# Design review: a minibinder against bacterial IF-1

The target was bacterial translation initiation factor IF-1, and the binder was a helical protein of 90 residues. Every structure and every shift in binding described here was computed, not measured.

Target sequence: MAKEEPITVQAVVKEALPNAMFRVELENGHQILAHISGKMRMNYIRITPGDTITVEMSPYDLTRCRIVFRGEPRRKPGDPAGGGRPRPRRR

Starting design: GPNIDFKNLTYEDILEAVKIAKEEGIAALLRLAVQLFLKPSVGPKFVRKVFVRNFEEFMKIVEEAREKGDYTKAIEYFEKLLEIAEKERQ

Folding the sequences together gives this model.
Amino acid sequence: MAKEEPITVQAVVKEALPNAMFRVELENGHQILAHISGKMRMNYIRITPGDTITVEMSPYDLTRCRIVFRGEPRRKPGDPAGGGRPRPRRR
Amino acid sequence: GPNIDFKNLTYEDILEAVKIAKEEGIAALLRLAVQLFLKPSVGPKFVRKVFVRNFEEFMKIVEEAREKGDYTKAIEYFEKLLEIAEKERQ
Repeated sequence: MAKEEPITVQAVVKEALPNAMFRVELENGHQILAHISGKMRMNYIRITPGDTITVEMSPYDLTRCRIVFRGEPRRKPGDPAGGGRPRPRRR
Repeated sequence: GPNIDFKNLTYEDILEAVKIAKEEGIAALLRLAVQLFLKPSVGPKFVRKVFVRNFEEFMKIVEEAREKGDYTKAIEYFEKLLEIAEKERQ
């Protein structure tokens, strides 16, 4: 049995919600609930309405997704690795 | 699962992918179906138009299937949408 990979899609953040949750709009126009990945939270990645993001979805649960980085998936050599817009770190 | 580039699929390629996914089981078939629903650049426009139009109903069917542990209706609906798309194309 081949390993199941999550489905990755692009979305736009529509609204920030409590507890690091967001309402996002998929490319097909449907809005769903998204949560930020632990890795992004640990790296203090800020997500705001209007941002383009990449989310992971399970084919078994289409009601929610996980935000894995800010920006589009990497497509070409030279694209910014690791997604998202840079944010200043606090000292 | 199948090593298929969905961006340049014909309707017949989609039907062949469905046959292969059915042989591999429900996970492969659901993955195929969801990509057609979620990725507007996947598959022919006439297929995507029908799939996007019916995404909300598909979500409900998948949610019920998850709760019951039986994806038969989700698969039947997916195949029904393919048939509708074929009848609607010019």

The starting design presented helices 2 and 3 to the target's strands and adjoining loops. From helix 2, R31, V34, Q35 and L38 covered a nonpolar patch formed by target I7, V9, M57 and P59. From helix 3, F58, M59 and V62 gathered around target L62, while F55 met target H30. Binder L30, R66 and Y71 lay against target Y60, and the loop after helix 2 reached target E27.

A script chose the swaps, applying each set to the best design so far, called the incumbent.

## The helical face and its rim

With V34A+L38Y applied, binding was predicted to weaken. Binder V34 had rested on target I7, P59 and L62, and binder L38 on target V9 and M57. The new design could not be placed reliably. Tyrosine may have been too bulky or polar for this patch, but the swaps were not tested separately.

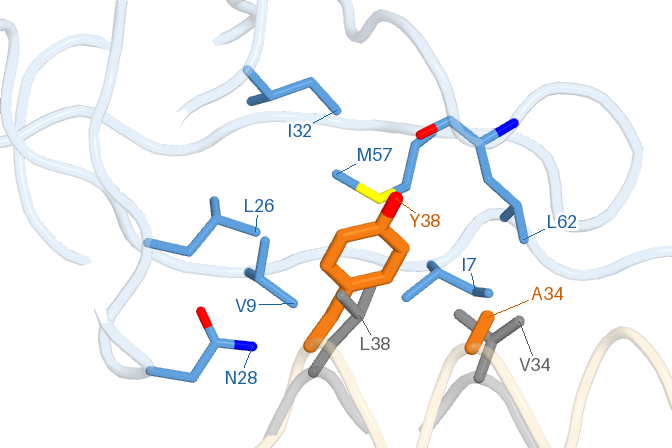
L38Y and V34A are shown near target I7, V9, M57 and L62, with old side chains gray, new ones orange and target residues blue. Only one of the repeated predictions is pictured each time, with dashes for its possible hydrogen bonds; the text follows the consensus of the predictions, so the two can differ.

The binder next received F37I+R66Q, and the computed outcome was a steep decline. Binder F37 had hydrogen-bonded through its backbone to target N28, while binder R66 had lain against target Y60 and bonded to its backbone. No dependable complex emerged. Glutamine's shorter reach or isoleucine's branching near the backbone could have disturbed these contacts.

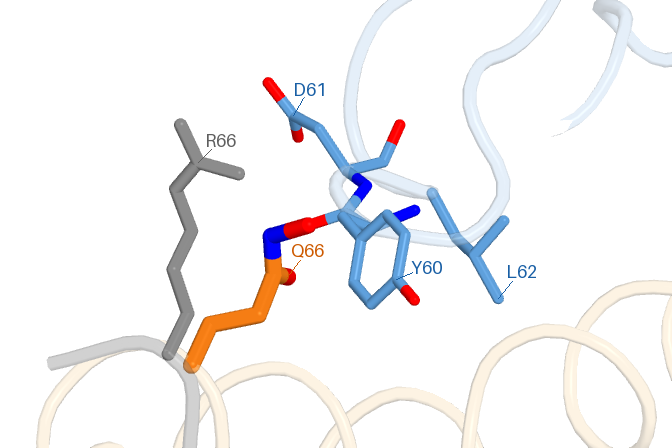
R66Q is shown beside target Y60, D61 and L62.

For P40K+M59T, predicted affinity fell below the incumbent's. Binder K40 still touched target E27, and binder T59 still touched target L62, so the contacts did not explain the loss. Placing a positive charge beside the glutamate was not enough to make the pair favorable.

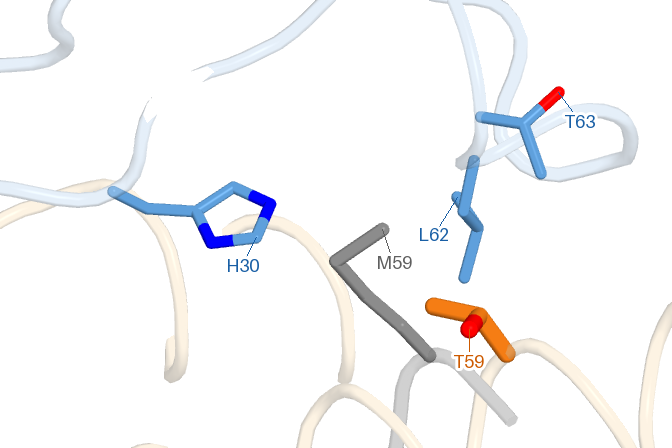
M59T appears with target H30, L62 and T63.

When F55T+R66I was applied, the hold on the target was expected to loosen. The swaps removed an aromatic ring from target H30 and a hydrogen-bonding side chain from target Y60. Both replacements were shorter and may have fallen short of those partners, though the modelled placement was too uncertain to tell.

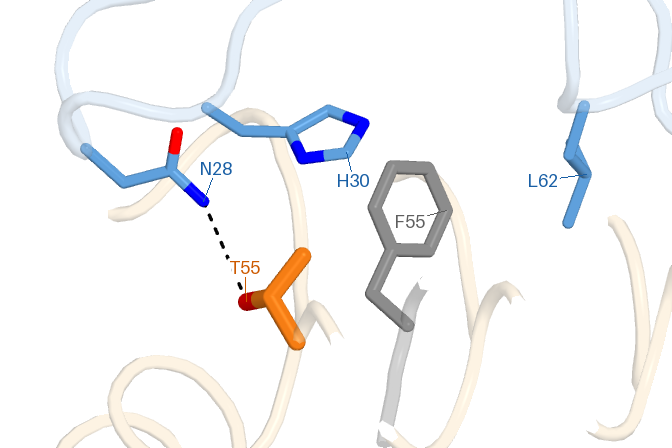
F55T is drawn with target N28, H30 and L62.

Another design carried I26V+L30I+F55Y, and modelled binding declined. Binder I26 had only grazed target Y60, binder L30 had covered target P59 and Y60, and binder F55 had met target H30. Although each swap was chemically conservative, together they left no trustworthy binding arrangement, and none could be singled out.

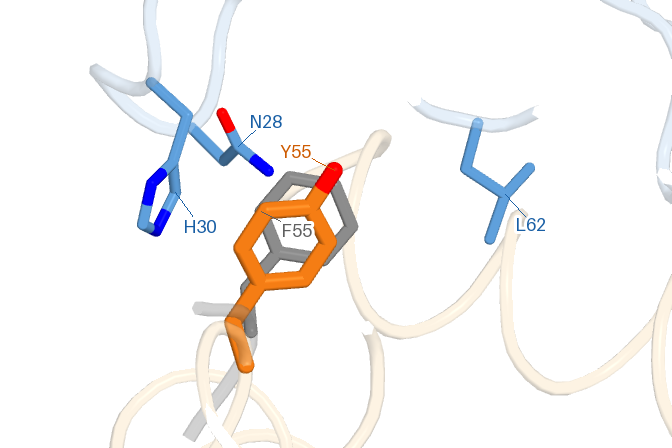
F55Y is shown near target N28, H30 and L62.

## Helix 3 and the neighboring loop

For M59A+E63K, predicted affinity rose far above the incumbent's, and both swaps were carried forward. Binder A59 kept methionine's contact with target L62. Binder E63 had brushed target T63, whereas K63 had no lasting partner. Elsewhere, binder S41 gained a hydrogen bond to target E27, and binder V62 reached target Y60.

Small, helix-favoring alanine may have let helix 3 seat better, and the charge reversal may have suited the target loop bearing D61. This design could not divide the credit between them.

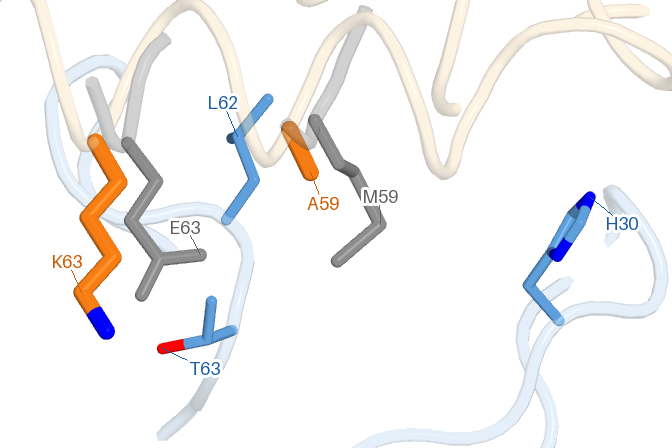
M59A and E63K appear with target H30, L62 and T63.

With S41E+F55A applied to the new incumbent, binding was predicted to weaken sharply. Binder E41 put a negative charge near target E27, where serine had made a hydrogen bond. Binder A55 lost the ring's contacts with target H30 and L62. The binder shifted, and its E56 lost a hydrogen bond to target H30. Repulsion and lost packing were both plausible causes.

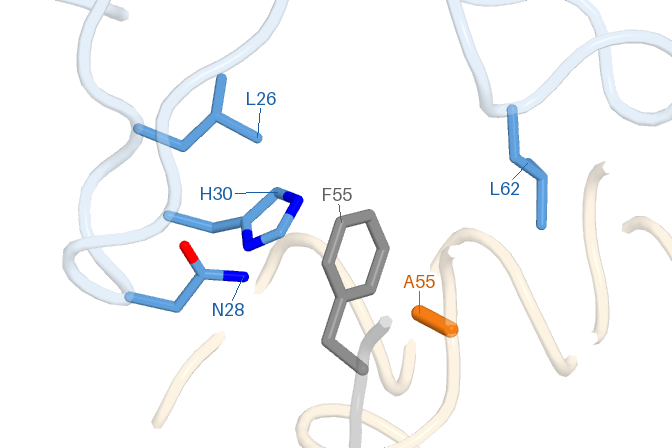
F55A is shown among target L26, N28, H30 and L62.

The next swaps were K39G+F55R+A59M, and the computed result was a large decline. Binder K39 had leaned on target V9, while binder F55 and A59 had shared target L62. No credible complex was found. Glycine offered no side chain for packing, arginine brought charge to a largely nonpolar site, and methionine restored earlier bulk, any of which could have hurt.

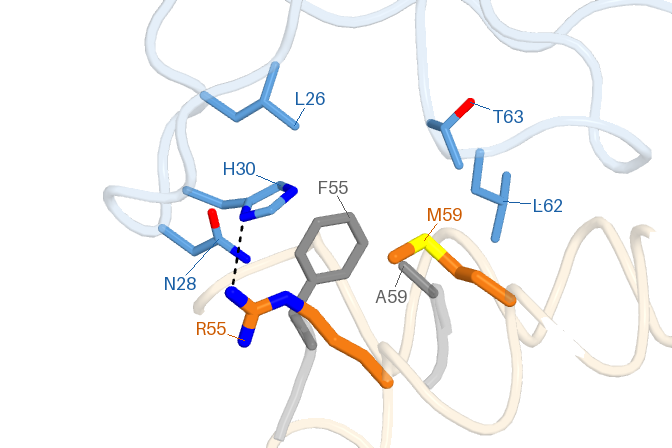
F55R and A59M are drawn with target L26, H30, L62 and T63.

For L38A+P40S+F58Q, expected affinity dropped far below the incumbent's. Binder L38 had covered target V9 and M57, binder P40 target E27 and N28, and binder F58 target L62. The design found no reliable seat, probably because shrinking one hydrophobic side chain and making another polar stripped packing from both helices.

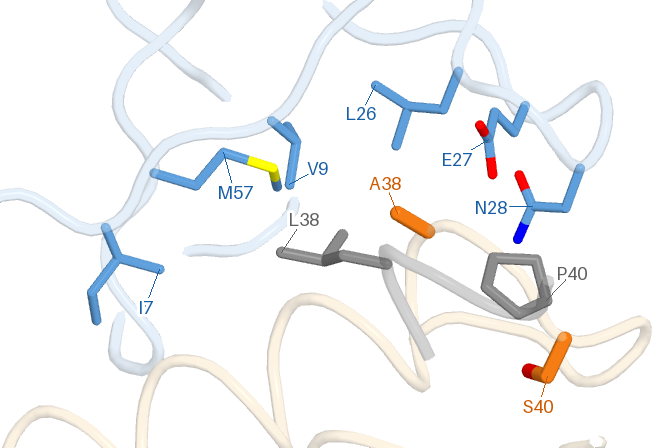
L38A and P40S appear near target V9, E27, N28 and M57.

## The binder's loops and the interface edges

When N3P+P40A was applied, predicted binding stayed about the same, and the incumbent was kept. Binder position 3 had no stable target contact in either form. Binder A40 gave up proline's contacts with target E27 and N28, while binder S41 moved its hydrogen bond to the backbone of target E27. The proline's packing therefore seemed dispensable.

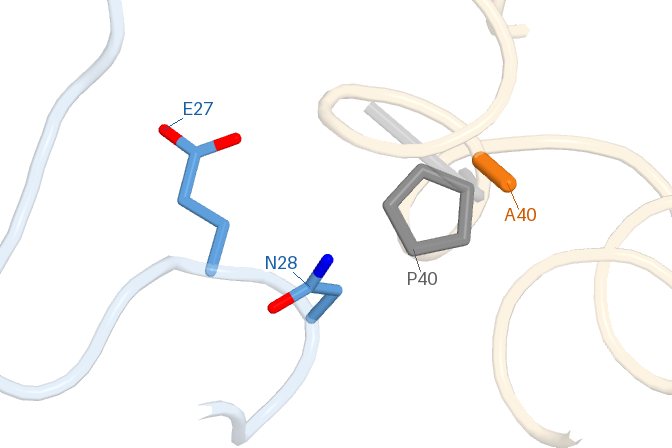
P40A is shown beside target E27 and N28.

The binder then took Q35W+S41R+A59M, and modelled binding declined steeply. Despite its size, binder W35 only skimmed target I7, which glutamine had packed against. Binder R41 lost the bond to target E27. Binder M59 still met target L62, but binder F58 and E56 came away from target L62 and H30, respectively. This fitted the idea that methionine hindered the seating of helix 3, without isolating it.

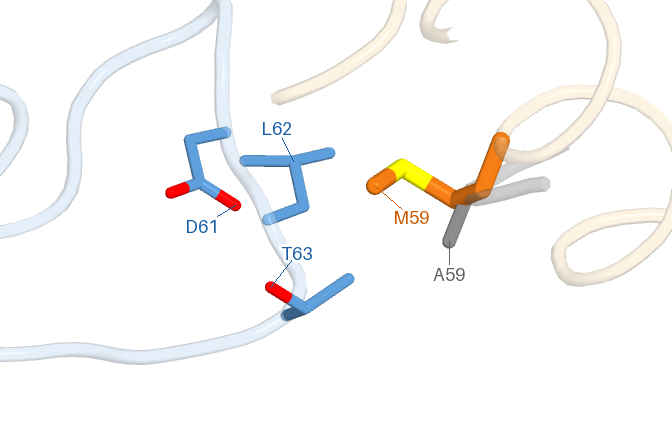
A59M is drawn with target D61, L62 and T63.

For P2W+I4D, predicted affinity was greatly diminished. Neither binder position engaged the target before or after, yet the hydrogen bonds from binder S41 to target E27 and from binder E56 to target H30 disappeared, while packing on target L26 and Y60 increased. Direct contacts offered no explanation, although an effect on the binder's fold was possible.

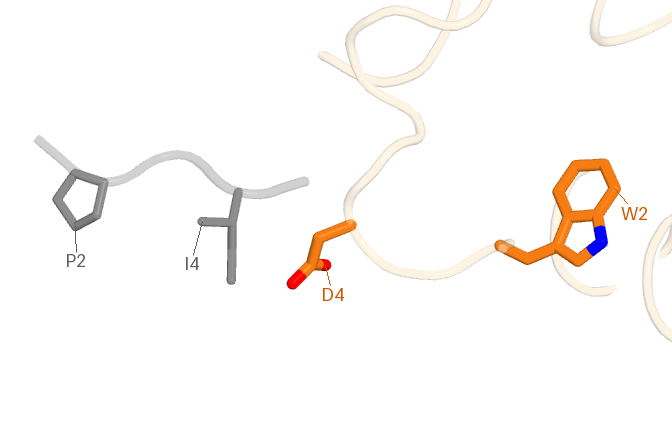
P2W and I4D are shown with the old binder laid onto the new pose and no target residue near enough to draw.

## The surface from target I7 to L62

With A27G+R31K applied, binding was expected to weaken greatly. Binder R31 had lain along target E5 and I7 and hydrogen-bonded to the E5 backbone, whereas lysine merely brushed target I7 and P59. Binder position 27 traded a glancing touch on target Y60 for one on target E4. Lysine may have been a poor substitute for arginine's broad, flat head group, and glycine may have loosened helix 2.

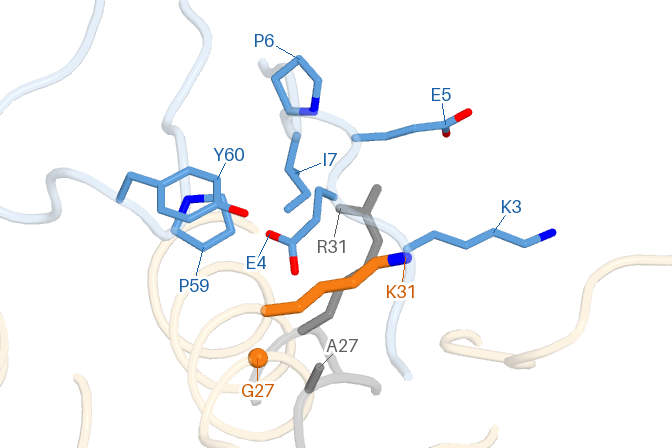
R31K and A27G appear with target E4, E5, I7, P59 and Y60.

The following design introduced I4Y+L30V, with essentially no change in computed binding, so neither swap was kept. Binder position 4 remained off the interface. Binder V30 met target Y60 as leucine had, and binder R66 gained packing there too. A smaller aliphatic side chain apparently sufficed at position 30.

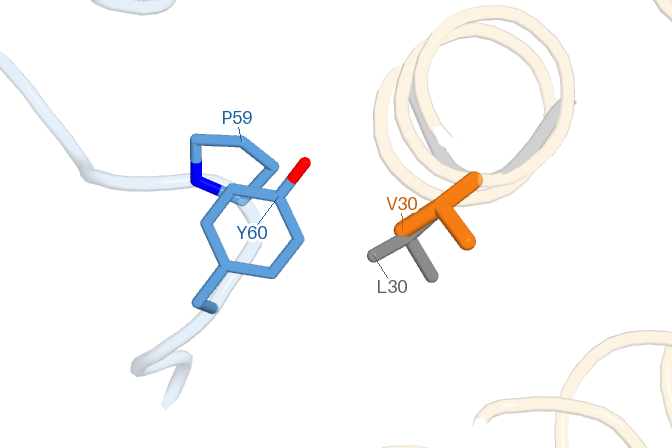
L30V is shown beside target P59 and Y60.

For L30F+F58M, modelled affinity fell far short of the incumbent's. Binder F30 lost leucine's packing on target Y60 and only grazed target P59, while binder M58 failed to keep phenylalanine's contact with target L62. Hydrogen bonds to target E27 and H30 also went. Both replacements were hydrophobic, which suggested that shape mattered as well.

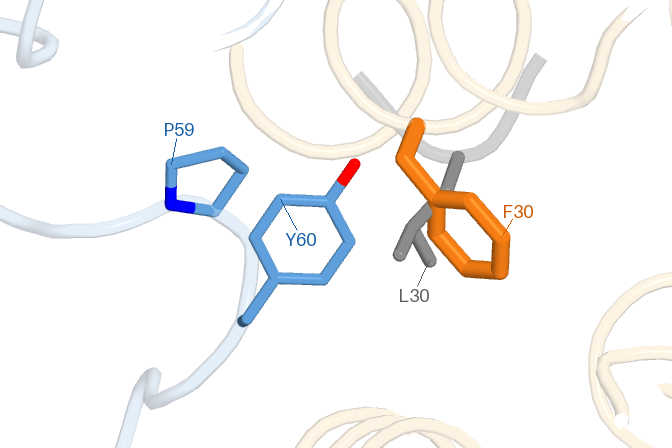
L30F is drawn with target P59 and Y60.

When V34I+L38N+E56D was applied, binding was predicted to become much weaker. Binder I34 kept valine's contacts and added target M57, but binder N38 lost that methionine and retained only target V9. The shorter binder D56 lost the hydrogen bond to target H30 and scarcely reached it. A polar amide on the nonpolar patch, reduced reach at 56 and extra bulk at 34 were all possible costs.

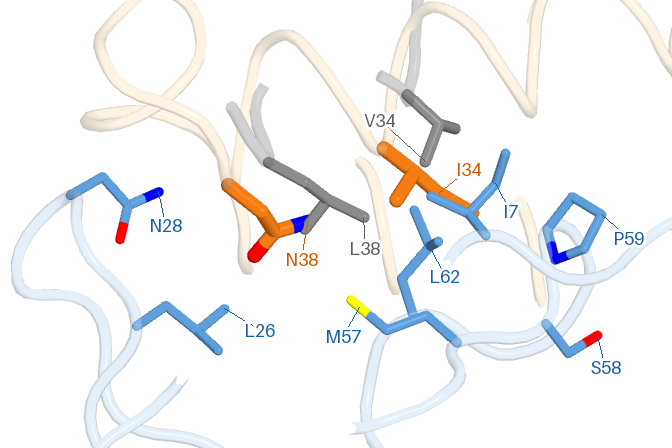
L38N and V34I appear among target I7, L26, M57, P59 and L62.

The binder was given S41R+V62Y, and the computed outcome was a large decline. Binder Y62 kept valine's packing on target Y60 and L62, and added packing on target P59 and a hydrogen bond to its backbone. However, binder R41 again lost target E27, binder A59 left target L62, and binder E56 lost its bond to target H30. The larger ring may have gained local contacts at the expense of the wider fit.

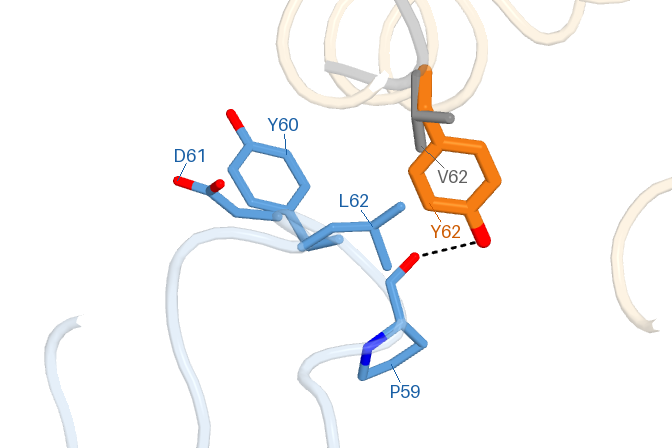
V62Y is shown with target P59, Y60, D61 and L62.

For D13E+V34A+S41P, predicted affinity improved, and this design became the incumbent. Binder position 13 stayed away from the target. Binder A34 let go of target I7 but held target P59 and L62, and binder P41 gave up the bond to target E27. Binder R31 and R66 gained packing on target P59 and Y60, respectively, while binder P40 left target E27 and binder V62 left target L62.

Alanine may have allowed a closer approach, and proline may have stiffened the loop. The serine's hydrogen bond was evidently not required. The result also cast suspicion on L38Y in the earlier V34A+L38Y design, although the background had changed.

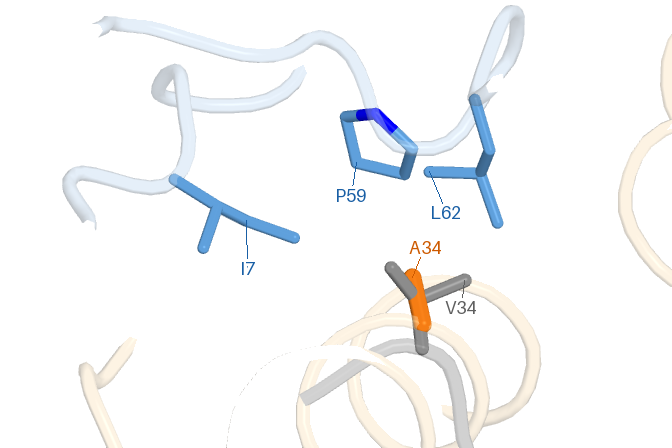
V34A is drawn with target I7, P59 and L62.

## The whole interface

The best design overall carried D13E+V34A+S41P+M59A+E63K. It was predicted to bind far better than the start, with a confidently modelled interface.

Final design: GPNIDFKNLTYEEILEAVKIAKEEGIAALLRLAAQLFLKPPVGPKFVRKVFVRNFEEFAKIVKEAREKGDYTKAIEYFEKLLEIAEKERQ

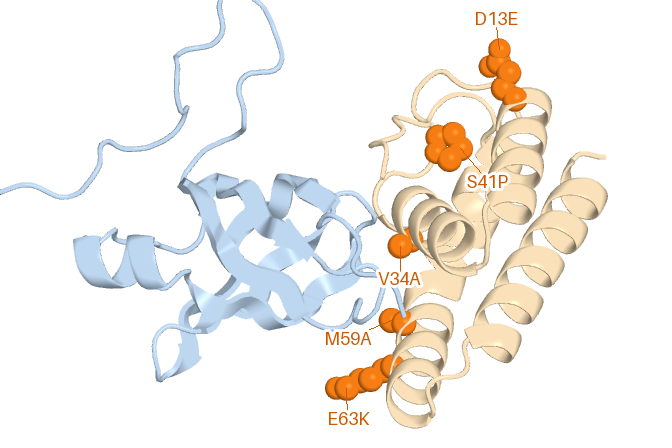
The whole final complex is shown with the target pale blue, the binder pale orange and the side chains that differ from the start as orange spheres.

The predictions favored a hydrophobic center, with binder L38 on target I7 and M57, binder F55 among target L26, H30, I32 and L62, and binder F58 on target L62. Every design that replaced one of these binder residues fared worse, although each also carried other swaps. Beside them, the best design used small side chains: binder A34 and A59 against target L62, and binder V62 against target Y60. Either leucine or valine served at binder position 30.

At the rim, the predictions favored long polar side chains. Binder R31 bonded to the backbone of target E5, binder E56 bonded to target H30, and binder R66 formed a salt bridge with target D61. The binder's loop accepted alanine at 40 or proline at 41.

The modelled losses argued against charge at binder position 41, polar or undersized replacements at 38, 55 and 58, aromatic bulk at 30, 35, 38 and 62, and a return to methionine at 59. Because swaps always came in groups, these cautions remained inferences about the individual positions.